# Design review: a minibinder for a bacterial DUF4325 domain-containing protein

The target is a bacterial DUF4325 domain-containing protein.

Target sequence: MSYTIDLELYRTKGAKIFTGRDRGREVRIACKIDSVAEQYDKIDIIIPSDLFSINPSFFEELFINVVKKYKEDKFYEKFNFMNKGEYPYEKPLKEAIKRILRENTALD

Starting binder: NPALEFTPEGVNQVSDAIEDGKLERLAEKRYFTDAFFRRLIRFYRENGDPDFAAKVALARRAVFRRRAQ

Computed backbone of the complex, before any changes:
């Protein structure tokens, strides 16, 4: 059984970027990702189209608790990413996971 | 280094460095020019994130103050 988190619902109309730690934290709370991950074996994350970028800090705050709890391999088993556009979200996501698990920061 | 183009990766590097308080490291990377910072401020204003645009404006001043030393 899966649950869907559509990031379009958390994007300011017309915005082309998911910005920073504050926004990542707001979305984490609003979509209840931490409790949803306990209730469902699979979580589908929809990456909306027409994005210029997603900050690694946004992903870091969104996923901080689930990445710490499940670690990298289990996180990727639980979370399926569905990209509606062409933004290569995998690179900032991988950077965010590294930061959560190793405490790296930007420009390290 | 030619002026860094305004790319998703460059935007992410500068934005996250600002969030992490890495202003000294950002000042060392001179290919993030004043023009880049000014464009980044406009980018955030036009894309519905004026609070972060303000953070970039503060960071721009701090970075260029450090470069002047």
């Amino acid at each position: 059984m899966s649950y869907t988190i559509d990031l379009e619902l958390y994007r300011t109309k017309g915005a082309k970027i998911f910005t920073g730690r504050d926004r990542g934290r707001e979305v984490r709370i609003a979509c209840k990702i931490d409790s949803v991950a306990e209730q469902y074996d699979k979580i589908d994350i929809i990456i909306p189209s027409d994005l210029f970028s997603i900050n690694p800090s946004f992903f870091e705050e969104l996923f901080i608790n689930v990445v710490k709890k499940y670690k990298e391999d289990k996180f990727y088993e639980k979370f399926n990413f569905m990209n509606k556009g062409e933004y290569p979200y995998e690179k900032p996501l991988k950077e965010a996971i590294k930061r959560i698990l190793r405490e790296n920061t930007a420009l390290d | 280094n030619p002026a860094l183009e305004f790319t998703p990766e460059g935007v992410n590097q500068v934005s996250d460095a600002i969030e992490d308080g890495k202003l000294e490291r950002l000042a060392e990377k001179r290919y993030f020019t004043d023009a880049f910072f000014r464009r980044l401020i406009r980018f955030y204003r036009e894309n519905g994130d004026p609070d972060f645009a303000a953070k970039v404006a503060l960071a721009r001043r701090a970075v260029f103050r450090r470069r002047a030393q």

Every structure and outcome here is a computational prediction, with no laboratory measurement behind it.

## 1. Tyr44

The first mutant changes tyrosine 44 to methionine in the binder's third helix, where the ring rests against target loop residues Ile17 and Thr19. It is predicted to bind more weakly than the starting design, which remains the current lead. Methionine reaches the same partners, but binder Asn12 loses its hydrogen bond to target Ser53. A flexible chain may fill this site less well than a flat ring.

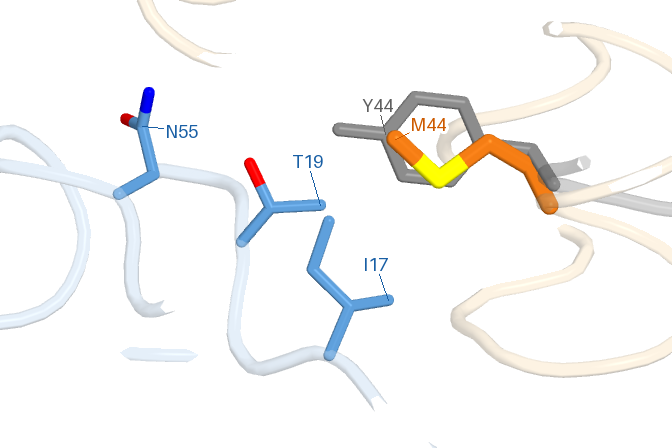
Tyrosine 44 to methionine beside target Ile17 and Thr19, with the old side chain gray, the new one orange and target residues blue. Each close-up shows one of several predicted models, with close polar atoms joined by dashes; the description keeps to bonds found in a majority of the models.

## 2. Asp16

Aspartate 16 to glutamate lengthens an acid in the binder's first helix that touches target Pro56, hydrogen-bonds to Ser57 and forms a salt bridge with Arg99. The mutant is a poorer predicted binder. Glutamate keeps these contacts, while binder Asn12 loses its bond to target Tyr87. The extra length may nudge the helix out of place.

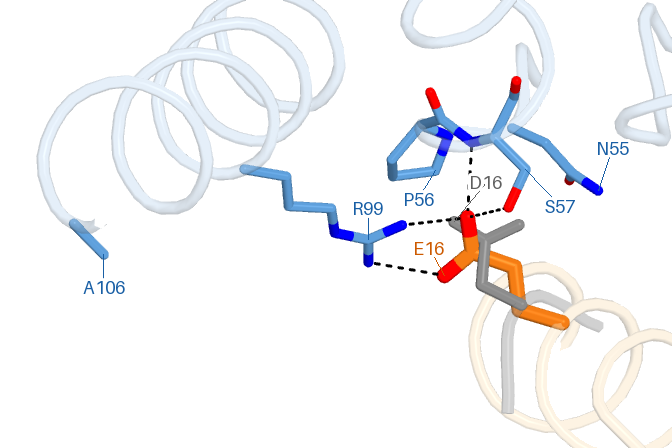
Aspartate 16 to glutamate, with target Pro56, Ser57 and Arg99.

## 3. Val11 and Phe43

This mutant combines valine 11 to leucine, in the first helix, with phenylalanine 43 to tyrosine, in the third. Both original residues lie against target Phe52, and Phe43 also meets Ile17. Predicted binding is much weaker. Tyr43 keeps its partners, but Leu11 has no stable contact and binder Phe6 also leaves target Phe52. The hydrophobic cluster seems to loosen, though either mutation could be responsible.

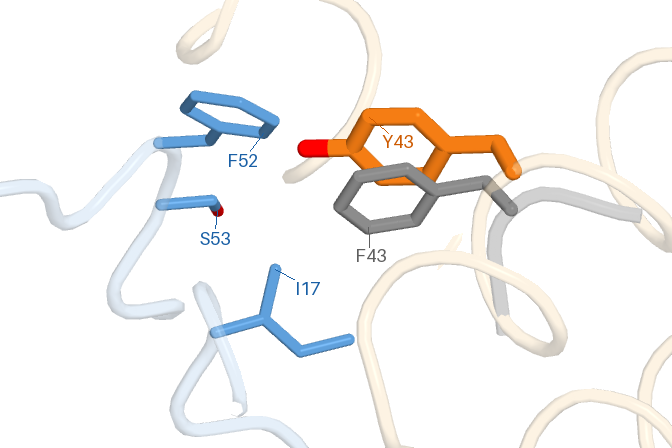
Phenylalanine 43 to tyrosine, with target Ile17, Phe52 and Ser53.

## 4. Glu9 and Phe52

Glutamate 9 to leucine removes the first helix's salt bridge to target Lys91. Alongside it, phenylalanine 52 to leucine replaces a ring in the binder's fourth helix that leans on target Thr19. The result is a far poorer predicted binder. Its placement on the target is too uncertain to read contacts from, so the lost charge and the lost ring both remain suspects.

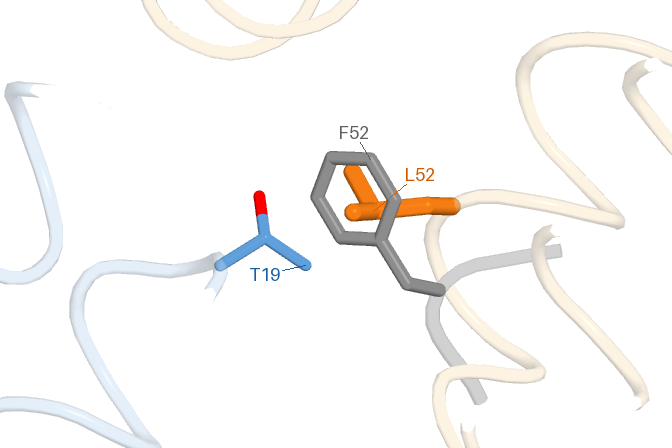
Binder phenylalanine 52 to leucine, near target Thr19.

## 5. Leu26 and Lys29

Leucine 26 to arginine and lysine 29 to tyrosine alter the binder's second helix and the loop after it. Leu26 only grazes target Leu107, while Lys29 lies against it. This mutant is predicted to bind much more weakly. No reliable binding arrangement emerges. A charge at position 26 might disturb the binder's own packing, but that is conjecture.

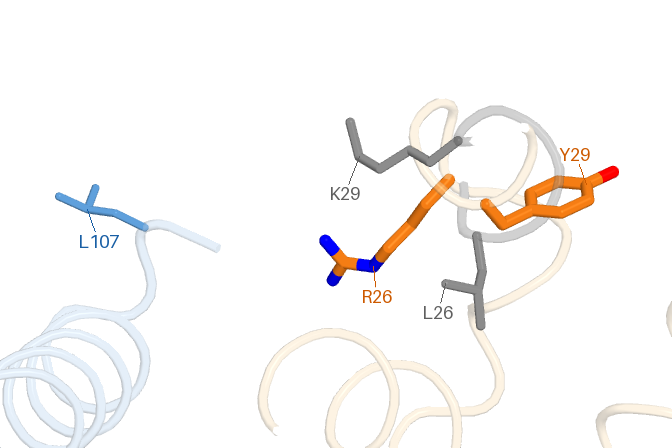
Leucine 26 to arginine and lysine 29 to tyrosine, near target Leu107.

## 6. Leu26 and Gly48

Here leucine 26 to phenylalanine accompanies glycine 48 to glutamate, in the loop after the binder's third helix. The originals brush target Leu107 and Thr12, respectively. The pair makes a much poorer predicted binder. Glu48 settles against Thr12, Phe26 finds no lasting partner, and binder Glu19 comes close to the like-charged target Asp22. That repulsion may contribute, as may the loss of glycine's backbone freedom.

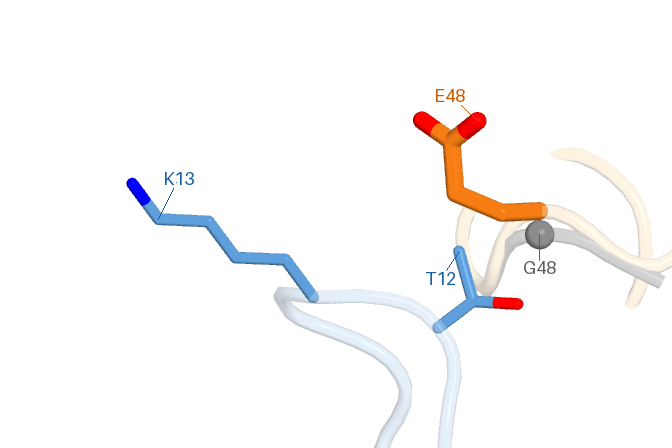
Glycine 48 to glutamate, with target Thr12 and Lys13.

## 7. Gln13 and Arg25

The mutations are glutamine 13 to leucine and arginine 25 to phenylalanine. Gln13, in the first helix, skims target Ala106 and Leu107, and Arg25, in the second, hydrogen-bonds to the Leu107 backbone. The mutant is predicted to bind more weakly. Neither new side chain holds on to the target, so a polar contact is probably given up with no packing in return.

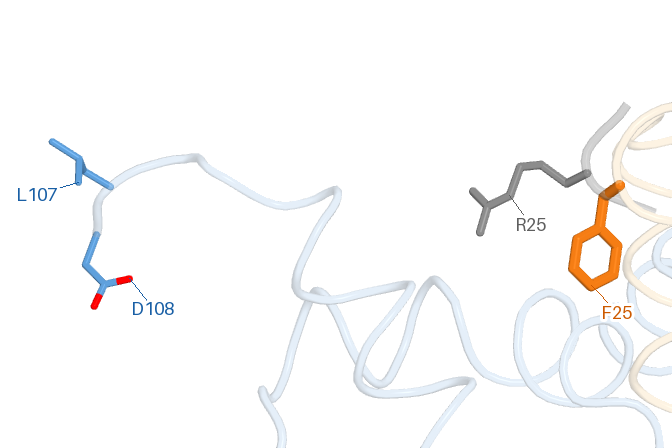
Arginine 25 to phenylalanine, near target Leu107 and Asp108.

## 8. Asp49

Aspartate 49 to methionine changes a binder loop residue that makes only glancing contact with target Thr19. This mutant is predicted to bind more tightly and becomes the current lead. Met49 packs against Thr19, and a flexible nonpolar chain plausibly suits that uncharged patch better than a carboxylate does.

The first helix adjusts too. Binder Asn12 gains contact with target Asn55 but loses its bond to Ser53, Glu19 bonds to target Ser57, and Asp16 releases target Pro56 and the Ser57 backbone.

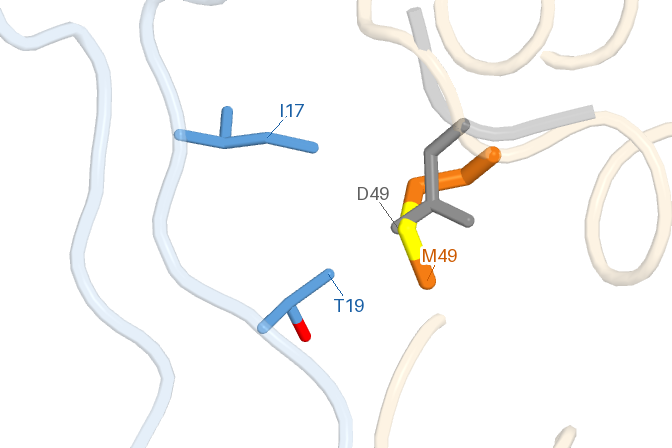
Aspartate 49 to methionine, with target Ile17 and Thr19.

## 9. Phe43 and Glu46

Phenylalanine 43 to tyrosine returns, now with glutamate 46 to glutamine in the same helix. Phe43 sits against target Ile17 and Phe52, whereas Glu46 has no regular target partner. Predicted binding is far weaker than for the current lead. The contacts at both positions are unchanged and do not explain the drop. Since Tyr43 also appears in mutant 3, its hydroxyl may be unwelcome in this nonpolar site, although it is never tested alone.

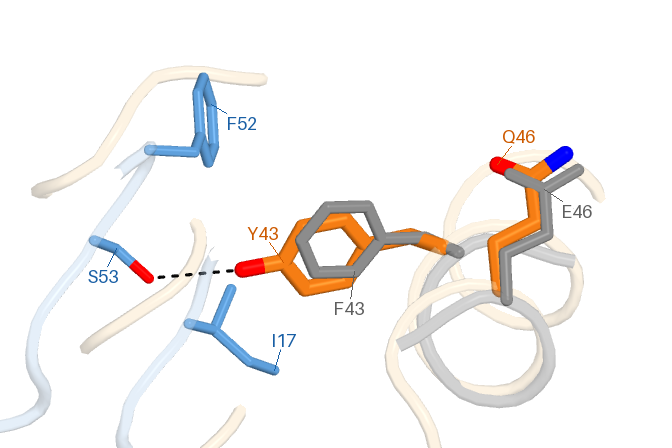
Phenylalanine 43 to tyrosine and glutamate 46 to glutamine, with target Ile17, Phe52 and Ser53.

## 10. Ser15 and Phe52

This mutant pairs serine 15 to lysine with phenylalanine 52 to tyrosine. In the current lead, Ser15 of the first helix lightly touches target Thr19 and Asn55, and binder Phe52 just reaches Thr19 and Gly20. It is a much poorer predicted binder, with no dependable placement on the target. Lysine may be too long for the gap. Alternatively, binder Phe52 may support the fold, which would also fit mutant 4.

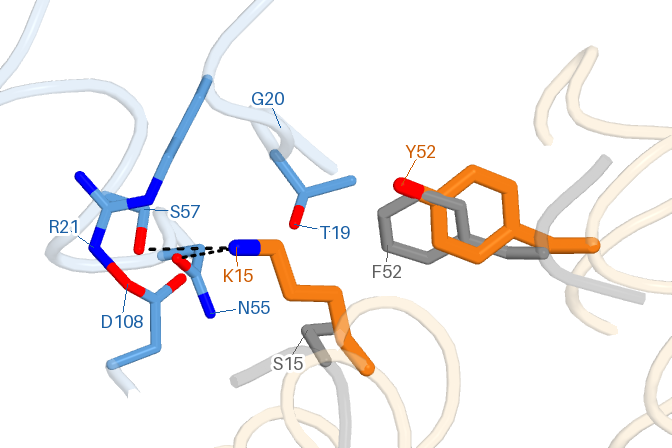
Serine 15 to lysine and binder phenylalanine 52 to tyrosine, near target Thr19, Gly20 and Asn55.

## 11. Asp20 and Asn47

Aspartate 20 to tyrosine replaces the first helix's salt bridge partner for target Arg21. Asparagine 47 to glutamine extends a third-helix residue that bonds to the target Lys16 backbone and touches Ile17. Together they give a better predicted binder, the new current lead.

Tyr20 lies against Arg21 and hydrogen-bonds to target Glu60, while Gln47 keeps the old contacts and adds target Ala15. Elsewhere, binder Glu9, Asn12 and Tyr44 regain target Lys91, Ser53 and Ile17, respectively, and Glu19 loses its bond to Ser57. Both new side chains combine polar bonding with broader packing, which may explain the gain, but their shares cannot be separated.

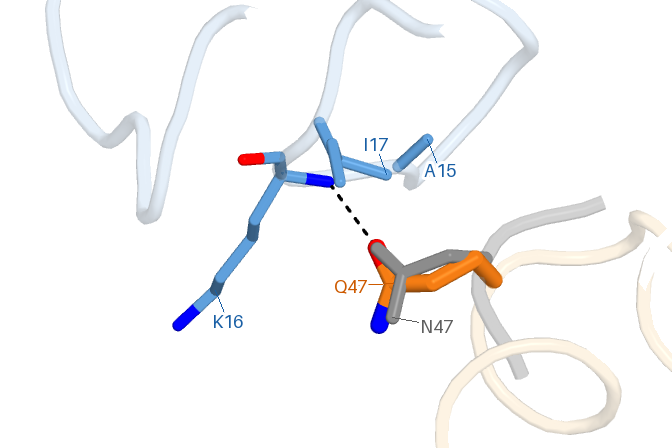
Asparagine 47 to glutamine, with target Ala15, Lys16 and Ile17.

## 12. Asn12 and Arg25

Asparagine 12 to leucine comes with arginine 25 to histidine. From the first helix, Asn12 hydrogen-bonds to target Ser53, Asn55, Tyr87 and the Ile54 backbone, and packs against Asn55 and Pro56. Arg25 now only brushes target Asp108. The mutant is predicted to bind far more weakly. Leu12 retains just the Pro56 contact, and His25 has no persistent partner. Leucine may be too bulky or too nonpolar for this polar site.

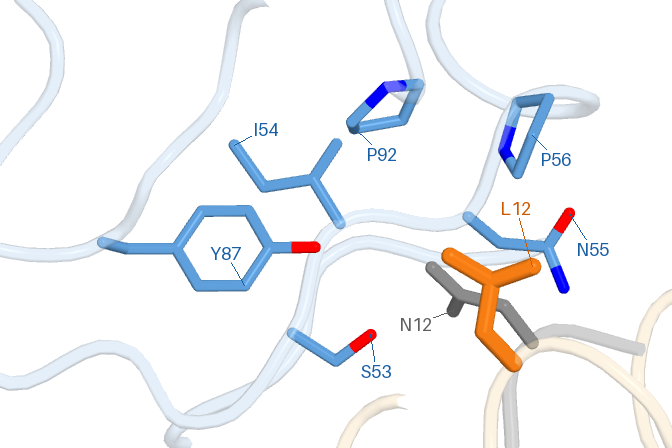
Asparagine 12 to leucine, with target Ser53, Ile54, Asn55, Pro56 and Tyr87.

## 13. Asn12 and Tyr44

Asparagine 12 to glutamine lengthens the amide facing target Ser53 through Pro56, and tyrosine 44 to leucine removes the ring on target Ile17 and Thr19. The outcome is a far poorer predicted binder. Gln12 preserves most of the hydrogen bonds, apart from those to Asn55, while Leu44 falls away from the target. Losing the ring probably hurts, as in mutant 1, and the longer amide may also crowd its site.

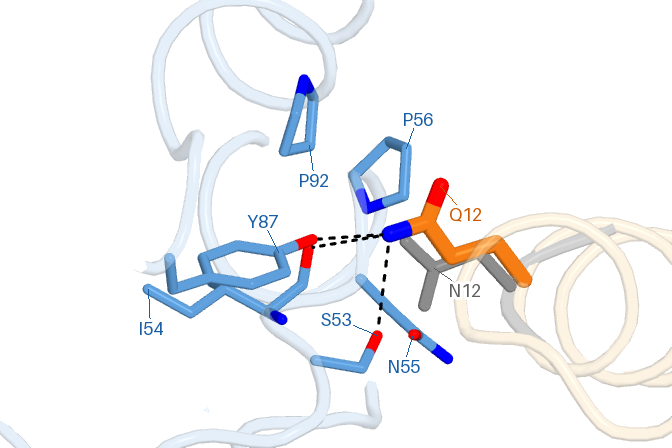
Asparagine 12 to glutamine, with target Ser53, Ile54, Asn55, Pro56 and Tyr87.

## 14. Pro8 and Asn12

Proline 8 to tyrosine and asparagine 12 to methionine both fall in the first helix, where Pro8 rests on target Phe52 and Asn12 makes its hydrogen-bond network. Binding is predicted to be much weaker. Tyr8 meets target Tyr87 instead of Phe52, Met12 touches only Pro56, and binder Glu19 bonds to Ser57 but stops packing against Arg21. The larger side chains may keep the helix from seating closely.

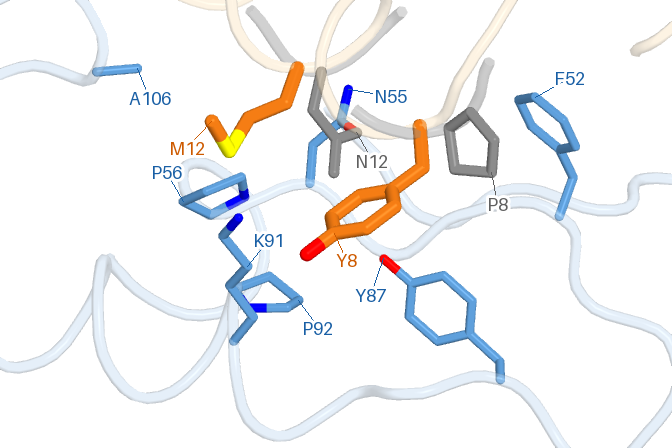
Proline 8 to tyrosine and asparagine 12 to methionine, with target Phe52, Asn55, Pro56 and Tyr87.

## 15. Glu19 and Lys22

This mutant carries glutamate 19 to methionine and lysine 22 to methionine. Glu19, in the first helix, packs against target Gly20 and Arg21 and bonds to the Arg21 backbone. Lys22, in the following loop, grazes target Thr105 and Leu107. It is a poorer predicted binder. Met19 touches Gly20 and Ser57 without hydrogen bonding, and Met22 keeps no contact. The target backbone here likely prefers a good acceptor such as a carboxylate.

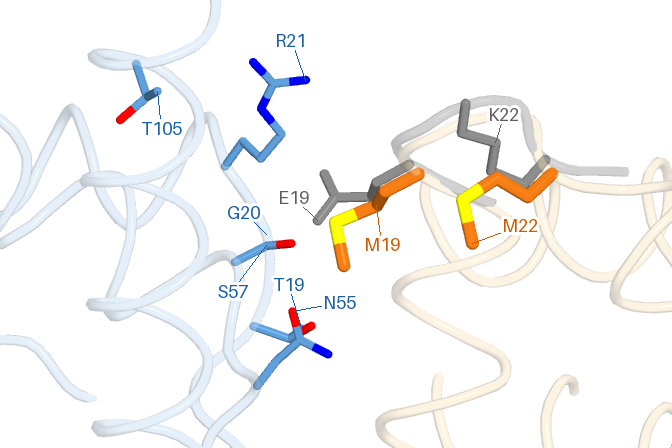
Glutamate 19 to methionine and lysine 22 to methionine, with target Gly20, Arg21, Ser57 and Thr105.

## 16. Leu4 and Asn12

Leucine 4 to alanine trims a binder loop residue with no consistent target contact, and asparagine 12 to serine shortens the side chain bonded to target Ser53, Ile54, Asn55 and Tyr87. The mutant is predicted to bind more tightly and becomes the current lead.

Ala4 stays clear of the target, and Ser12 merely packs against Asn55, without the old hydrogen bonds. However, binder Asp16 regains the target Ser57 backbone and packs against that residue, and Glu19 bonds to Ser57 too. A small residue at position 12 may let the helix seat better, which would fit the results with leucine, glutamine and methionine. Ala4 could also contribute.

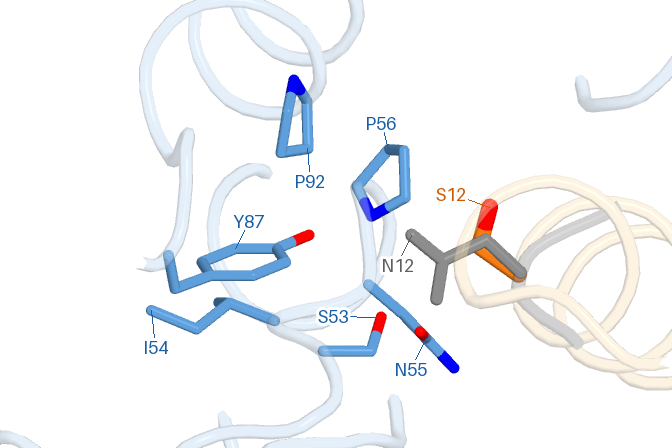
Asparagine 12 to serine, with target Ser53, Ile54, Asn55, Pro56 and Tyr87.

## What the predictions favor for this target

Mutant 16 is the best design overall, with a confidently modelled interface, and is predicted to bind far more tightly than the start. It carries leucine 4 to alanine, asparagine 12 to serine, aspartate 20 to tyrosine, asparagine 47 to glutamine and aspartate 49 to methionine.

Final binder: NPAAEFTPEGVSQVSDAIEYGKLERLAEKRYFTDAFFRRLIRFYREQGMPDFAAKVALARRAVFRRRAQ

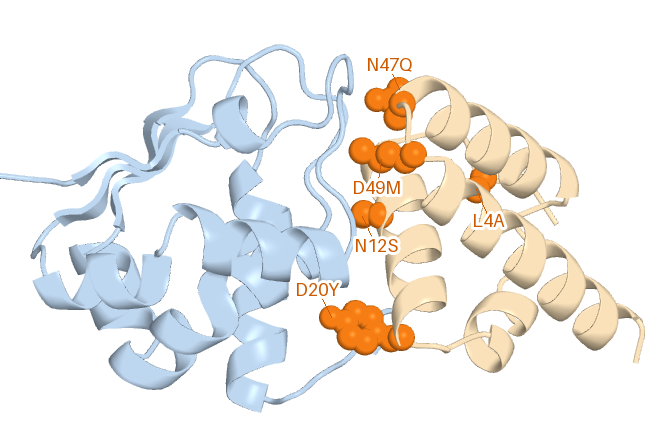
The final complex, with the target pale blue, the binder pale orange and side chains that differ from the start as orange spheres.

Along the binder's first helix, the predictions favor a small residue at 12 against target Asn55, aspartate at 16 for Ser57 and Arg99, glutamate at 19 for the Arg21 backbone, and tyrosine at 20 spanning Arg21 and Glu60.

They also favor nonpolar cover for the target's loops. Binder Phe6, Pro8, Val11 and Phe43 surround target Phe52, while Ala17, Leu26 and Lys29 meet target Leu107. The target stretch from Thr12 to Thr19 takes binder Tyr44, Met49 and Phe52, with Gln47 bonding to its backbone.

The changes to avoid are extra length at binder positions 12 and 16, a hydroxyl on Phe43, and replacement of Tyr44, Leu26 or binder Phe52. Only the preferences at 16, 44 and 49 rest on single mutations, so the rest are more tentative.